Substitutions in a Minibinder for a Streptococcus suis DUF1310 Protein

The target is a DUF1310 family protein from Streptococcus suis, or possibly one domain of it. Its site combines exposed strands with neighbouring loops and helices, which the 77-residue binder meets mainly through a strand and a helix.

Target sequence: MKTWQKWLAGTLASITILIGLGVMYHMNKEQELREEMIKIVESDEAKKLFEEELKYLDPKALTEDGLIKTYEVDYDSLEKNPMNGFSVHLIINADKDTYLRVHLGRYSTDGGFEISGVDESDRFSELIN

Starting binder: GLLAFIPRPRPPGTPPVLRMRIDWVVVDGRVYVVVEIDDPDKNTRYTFIFDADDPDAFEIQKAIYRFYRAIRARLRQ

Co-folded model of the target and the binder:
């Protein structure tokens, strides 16, 4: 094997390793952020915030008489925002097209989360209006 | 603080429902939050813009959210 072929092979191997390490670091960071968001949305505090918001929008929410009868968290919708918070979709009545995107924020890492805004899907807006 | 507050008529053909939307854009490495609220009774679309790095950004967004909730309360009567 010629000397230039050895250097080319070593260079390509090194680039491949560096790309792989960069990808693994990014994937690990994404997973850590996702796990933090999951922990928050599964907390009793978050469940209370979600129920209070839904009952504000529909006073009979989460009963058979309500327009909003059920909700579930869409874990694939978890998204970090450019402020100190994130958003998540609440899927309503087992209908993926009827969802409320809830924005959760806090003043500091040590503080509790609050709802700071909502985005309504078209089907959600039609349901409660 | 709030960089812009722009009330404009809702575009023709827009559904007559109350709606809040929250997005952001990056301009020259700075992130700006854009909030739109459609008020069907007033036939108005409100646009709010603020810097995501503003020390008061969270309070600004909460104030806009309270404005949205006030519109919703009015529409319920």
């Amino acid at each position: 094997m010629k000397t230039w072929q050895k250097w080319l092979a070593g260079t390509l191997a090194s680039i491949t390793i560096l790309i792989g390490l960069g990808v693994m670091y990014h994937m690990n960071k994404e997973q850590e952020l996702r796990e933090e968001m999951i922990k928050i949305v599964e907390s009793d505090e978050a469940k209370k915030l979600f129920e209070e918001e839904l009952k504000y929008l529909d006073p009979k929410a989460l009963t058979e008489d309500g327009l909003i009868k059920t909700y579930e968290v869409d874990y694939d919708s978890l998204e970090k925002n450019p402020m100190n918070g994130f958003s998540v979709h609440l899927i309503i009545n087992a209908d993926k097209d009827t969802y409320l995107r809830v924005h959760l924020g806090r003043y500091s890492t040590d503080g509790g989360f609050e709802i700071s805004g909502v985005d309504e899907s078209d089907r959600f807006s039609e349901l409660i209006n | 603080g709030l960089l812009a507050f722009i009330p404009r008529p809702r575009p023709p053909g827009t559904p007559p429902v109350l709606r809040m939307r929250i997005d952001w854009v990056v301009v020259d490495g700075r992130v700006y939050v854009v909030v739109e609220i459609d008020d069907p009774d007033k036939n108005t679309r409100y646009t709010f813009i603020f810097d995501a790095d503003d020390p008061d950004a969270f309070e600004i967004q909460k104030a806009i959210y309270r404005f949205y909730r006030a519109i919703r309360a009015r529409l319920r009567q």

All structures and outcomes here are computed, and none has been tested by experiment. Each round modifies the running best, initially the starting binder.

1. Is R21K/A52G/A57L expected to enhance or reduce affinity? Binder R21 grazes target D119, A52 rests on target P82, and A57 brushes target M83. It is expected to reduce affinity. K21 changes little and L57 packs against M83, but G52 leaves P82 and binder F50 loses M83. The fit around this target loop is probably disturbed.

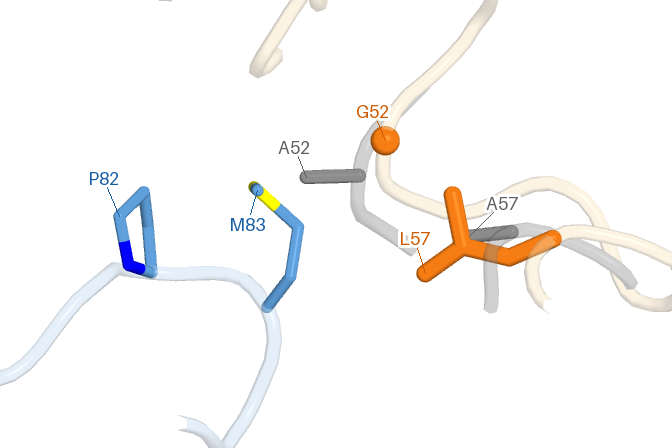
A52G/A57L beside target P82 and M83, with old side chains gray, new ones orange and target residues blue. Here and below, any dashes link polar atoms that lie close in one sampled model; the text follows the consensus of the predictions, so the two can differ.

2. Imagine a binder differing only by V17R/K62T, where V17 touches target S125 and K62 engages target Y107, E114 and S116. How would its affinity compare? It is predicted to be higher, making this the running best. R17 hydrogen-bonds to S125 and reaches target E126 and N129, while T62 gives up the salt bridge to E114. Arginine may suit this acidic patch, but neither substitution is tested alone.

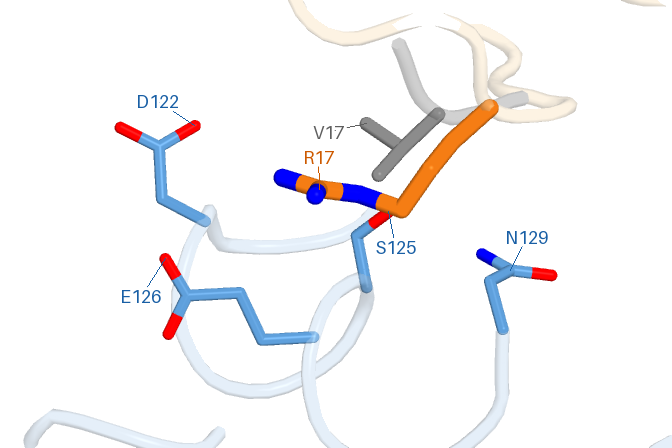
V17R with target D122, S125, E126 and N129.

3. Does L18P/T62K do anything to binding? The backbone of L18 hydrogen-bonds to target N129, and T62 skims target S116. Not really: the prediction is neutral, and the running best stays. K62 recovers target Y107 and E114 while P18 loses the backbone bond, so gain and loss may cancel.

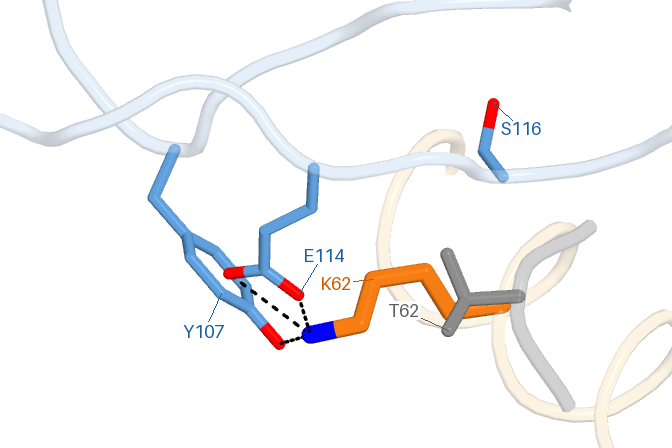
T62K with target Y107, E114 and S116.

4. How does R17Y/I22S/W24R affect the favourability of binding? R17 meets target S125, E126 and N129; I22 lies on target H103 and G117, with a backbone bond to D119; W24 covers target E79, N81 and P82. Predicted favourability falls sharply, and no reliable bound arrangement emerges. Making two hydrophobic strand residues polar plausibly undermines the interface or the fold.

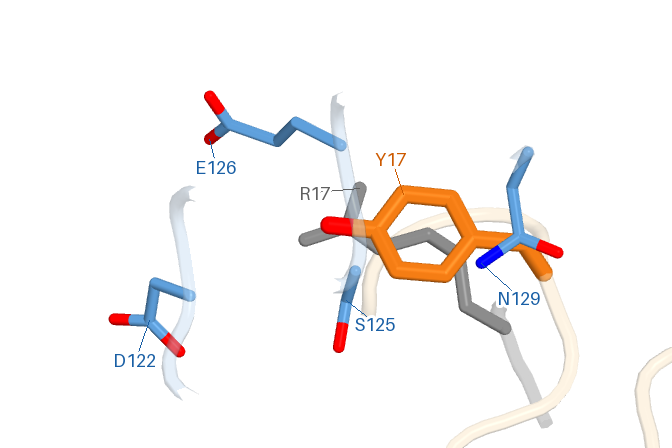
R17Y with target D122, S125, E126 and N129.

5. Is M20W/R76K an upgrade? M20 sits on target G117, and R76 hydrogen-bonds to the backbone of target Y56 and L57. No, it is a large predicted downgrade. W20 spreads onto target V118 and D119, but binder I22 loses G117, binder R72 loses its salt bridge to target E120, and K76 finds no lasting partner. Tryptophan may crowd the strand, and lysine may replace arginine's branched hydrogen-bonding tip poorly.

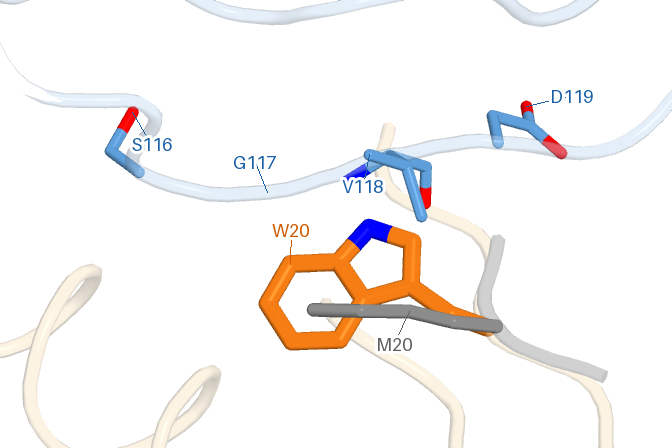
M20W with target S116, G117, V118 and D119.

6. Should E59K/A73T raise or lower affinity, given that E59 leans on target Y107 and A73 grazes target Y56? Neither is expected, so the running best stands. K59 still leans on Y107, and T73 adds a hydrogen bond to Y56. These peripheral contacts seem to matter little here.

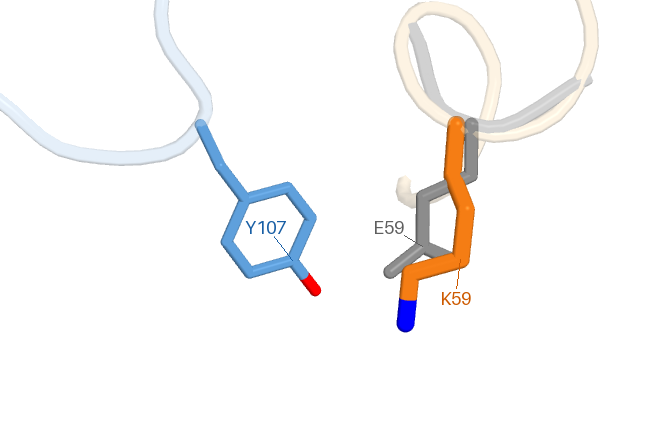
E59K beside target Y107.

7. Suppose the running best carries R17S/I22Y/R76H. R17 contacts target S125, E126 and N129, I22 target H103, G117 and D119, and R76 the target backbone at Y56 and L57. How would affinity compare? It is predicted to be much lower. S17 touches only N129, Y22 leaves G117, and H76 has no stable contact. Shorter side chains at 17 and 76 probably cannot reach as far, though blame cannot be apportioned.

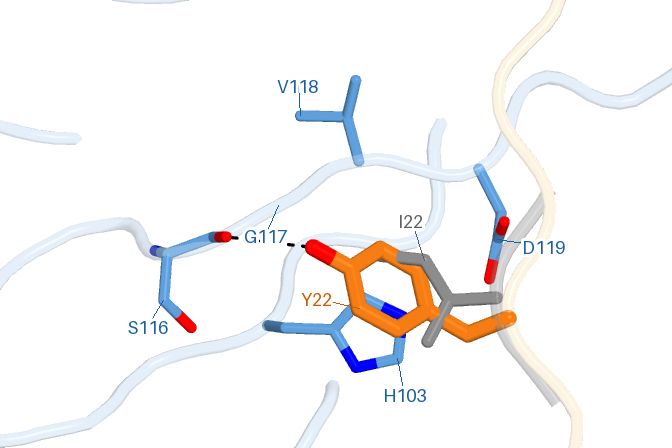
I22Y with target H103, S116, G117, V118 and D119.

8. Does R17I/M20F change binding at all? R17 reaches target S125, E126 and N129, and M20 covers target G117. Yes, modelled binding weakens greatly. I17 only brushes S125, and although F20 keeps G117, binder I22 loses it. As in round 5, an aromatic at 20 may push its neighbour away.

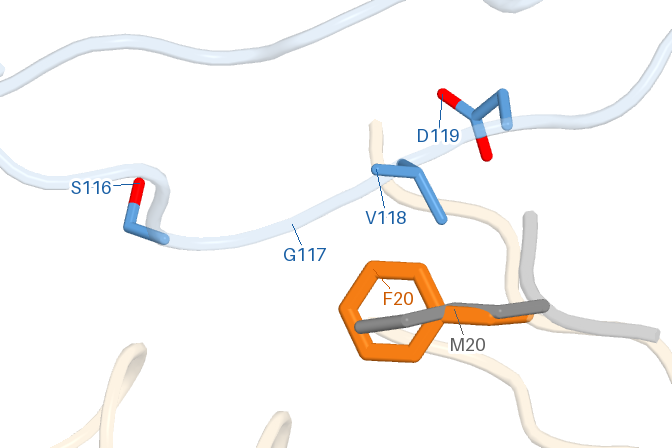
M20F with target S116, G117, V118 and D119.

9. What does L18P/E59A/T62K do to the favourability of binding? L18 bonds to target N129, E59 packs against target Y107, and T62 skims target S116. Computed favourability goes up, and this becomes the running best. P18 rests on N129, A59 mostly releases Y107, and K62 pairs with target E114 and bonds to the backbone of target I115. Only E59A separates this from round 3, so it earns the credit in this setting, perhaps by removing a negative charge that competes for K62.

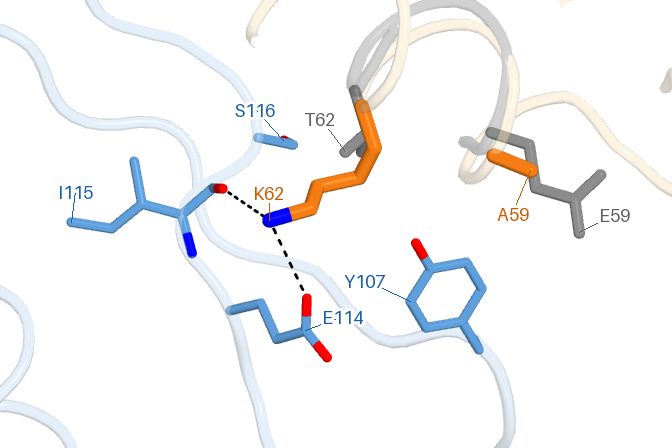
T62K/E59A with target Y107, E114, I115 and S116.

10. Is Y65F/R69E an upgrade? Y65 hydrogen-bonds to target E53 and covers target I115 through V118, while R69 pairs with E53 and contacts target Y56. It is more of a predicted sidegrade, and is not kept. F65 preserves the packing, E69 disengages, and binder R17 gains a salt bridge to target E120. The ring at 65 appears more important than the bonds to E53.

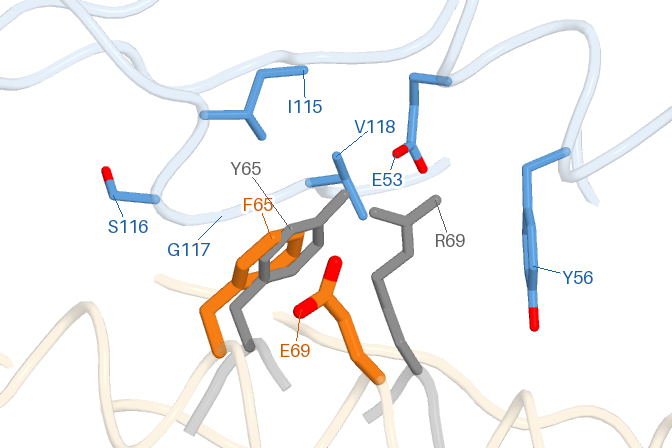
Y65F/R69E with target E53, Y56, I115, S116, G117 and V118.

11. Is Y65R/R69M/R76G likely to enhance or reduce affinity? Y65 covers target I115 through V118 and bonds to E53, R69 engages target E53 and Y56, and R76 bonds to Y56's backbone. A large reduction is expected. R65 pairs with E53 but abandons the strand, M69 lies on target Y56 and L57, and G76 lets go. Given round 10, the lost ring and the loss of R76 are the likelier causes.

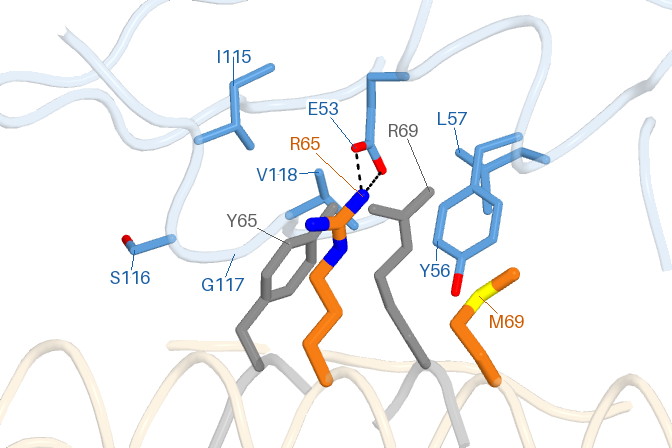
Y65R/R69M with target E53, Y56, L57, I115, S116, G117 and V118.

12. Picture F50W/A52L/R69M, where F50 touches target M83, A52 target P82, and R69 target E53 and Y56. How would affinity compare? It is predicted to be far lower. L52 spans P82 and M83, but W50 and binder A57 both lose M83, and M69 keeps only Y56. Since R69 could be replaced in round 10, crowding at this target loop seems more likely.

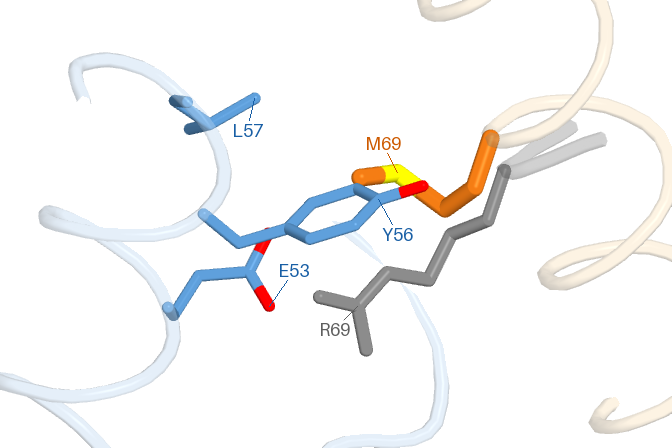
R69M with target E53, Y56 and L57.

13. Does M20F/F58H make any difference? M20 lies on target G117, and F58 nestles among target G105, R106, Y107 and S116. Yes, predicted binding is much weaker. H58 gains a hydrogen bond to target E114 but leaves S116, and F20 again accompanies binder I22's loss of G117. Crowding at 20 and a smaller, more polar ring at 58 could both contribute.

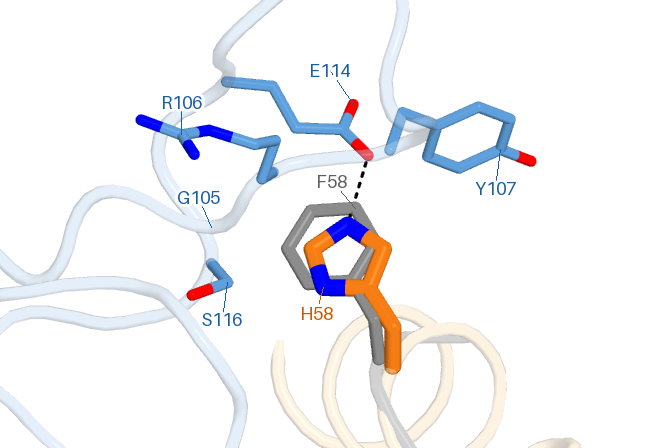
F58H with target G105, R106, Y107, E114 and S116.

14. How is the favourability of binding affected by R10L/R17V? R10 has no lasting target contact, while R17 touches target S125, E126 and N129. It rises in the prediction, giving a new running best. L10 stays off the target, V17 keeps only N129, and binder I22 regains its backbone bond to target D119. The contacts do not clearly explain the gain, but arginine at 17 is evidently dispensable.

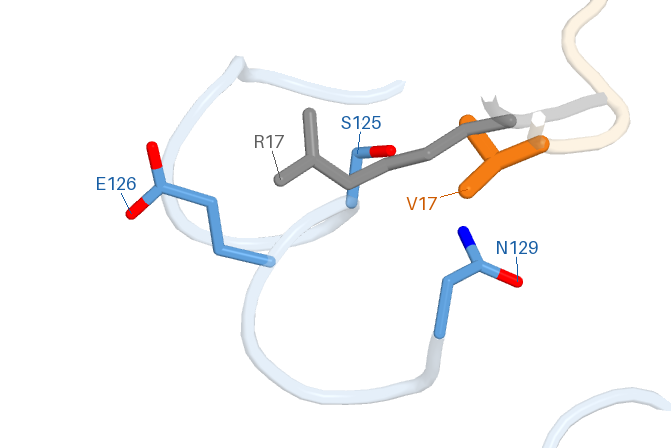
R17V with target S125, E126 and N129.

15. Is I22F/Q61M an upgrade? I22 contacts target H103, G117 and D119, and Q61 hydrogen-bonds to the side chain and backbone of target S116. No, it is a predicted downgrade. F22 extends to target R101 and V118, while M61 touches target M83 and S116 without those hydrogen bonds. Extra packing apparently fails to repay the lost polar anchoring.

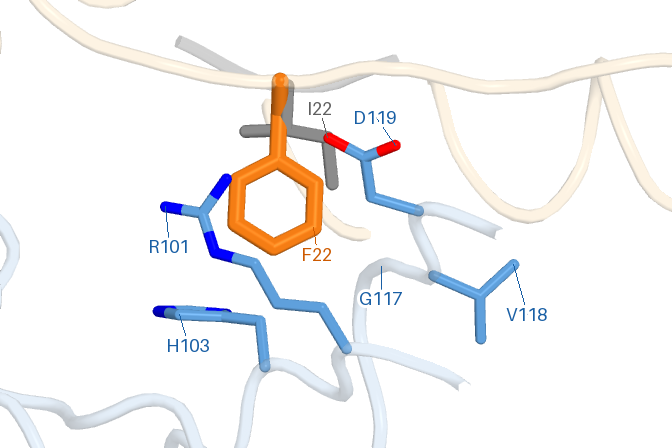
I22F with target R101, H103, G117, V118 and D119.

16. Would A52L/F58D/R76F enhance or reduce affinity? A52 touches target P82, F58 target G105 through Y107 and S116, and R76 the backbone of target Y56. A steep reduction is expected. D58 only grazes R106, F76 only grazes target N129, and L52 reaches target M83 as binder F50 and A57 lose it. Aspartate probably cannot fill the space left by the ring, though all three substitutions are suspect.

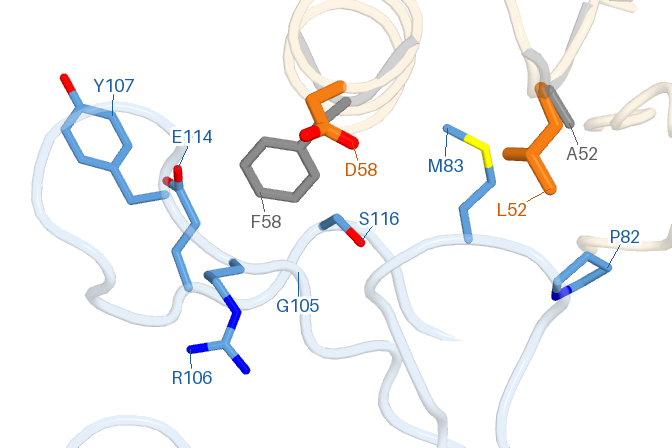
F58D/A52L with target P82, M83, G105, R106, Y107, E114 and S116.

17. Consider Q61R/R72S/R76Y, where Q61 bonds to target S116, R72 engages target L57, E120 and N129, and R76 bonds to target Y56. How would affinity compare? It is predicted to be far lower, with no dependable placement of the binder. Changing these polar anchors together probably leaves the helix poorly secured.

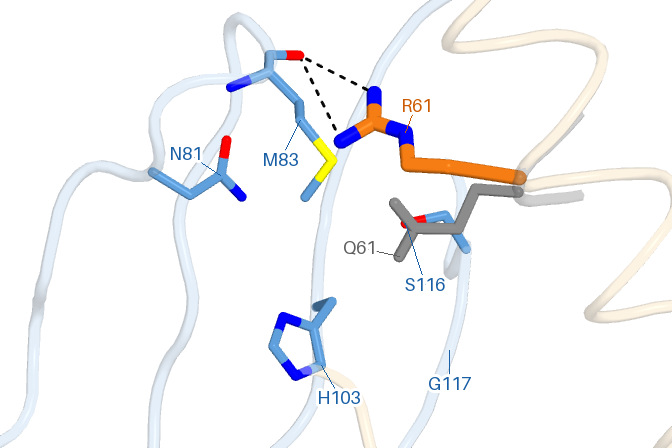
Q61R with target N81, M83, H103, S116 and G117.

18. Does A52L/R72L alter binding? A52 rests on target P82, while R72 pairs with target E120 and contacts target L57 and N129. Yes, modelled binding weakens severely. L72 touches only target Y56, and L52 covers target P82 and M83 while binder W24 and V31 lose P82. A lost salt bridge and a crowded loop are both plausible causes.

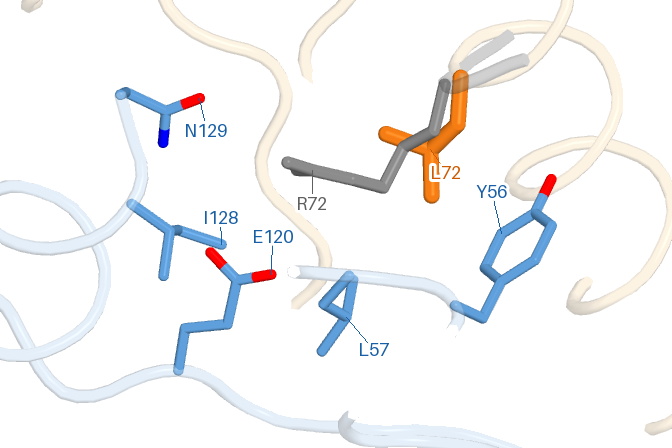
R72L with target Y56, L57, E120, I128 and N129.

The overall best is the round 14 design, which has a confidently modelled interface and is predicted to bind far better than the start. Its net change is R10L/L18P/E59A, since positions 17 and 62 return to their original residues.

Final binder: GLLAFIPRPLPPGTPPVPRMRIDWVVVDGRVYVVVEIDDPDKNTRYTFIFDADDPDAFAIQKAIYRFYRAIRARLRQ

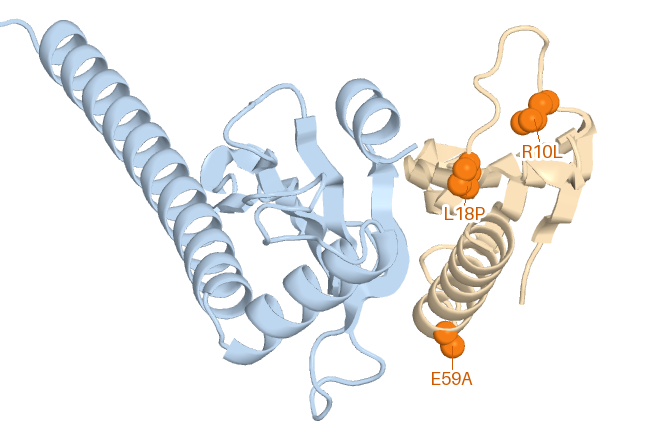
The final complex, with the target pale blue, the binder pale orange and side chains that differ from the start as orange spheres.

Most substitutions come in groups, so the preferences of single positions are inferred. The predictions favor flexible or compact hydrophobic side chains, binder M20 and I22, over target G117, with an aromatic ring at binder 65 along the same strand. They favor binder F58 against target G105 through Y107, and binder W24, V31, V33, F50 and a small A52 around target P82 and M83.

Among polar contacts, they favor binder Q61 at target S116, R72 at target E120 and R76 at the backbone of target Y56. Binder K62 pairs with target E114 and fares best alongside A59, while binder R19 pairs with target D122. The bonds to target E53 look more negotiable.

The predictions argue against aromatics at binder 20 or 22, glycine or leucine at 52, polar replacements for the hydrophobic core of the interface, and giving up R72 or R76.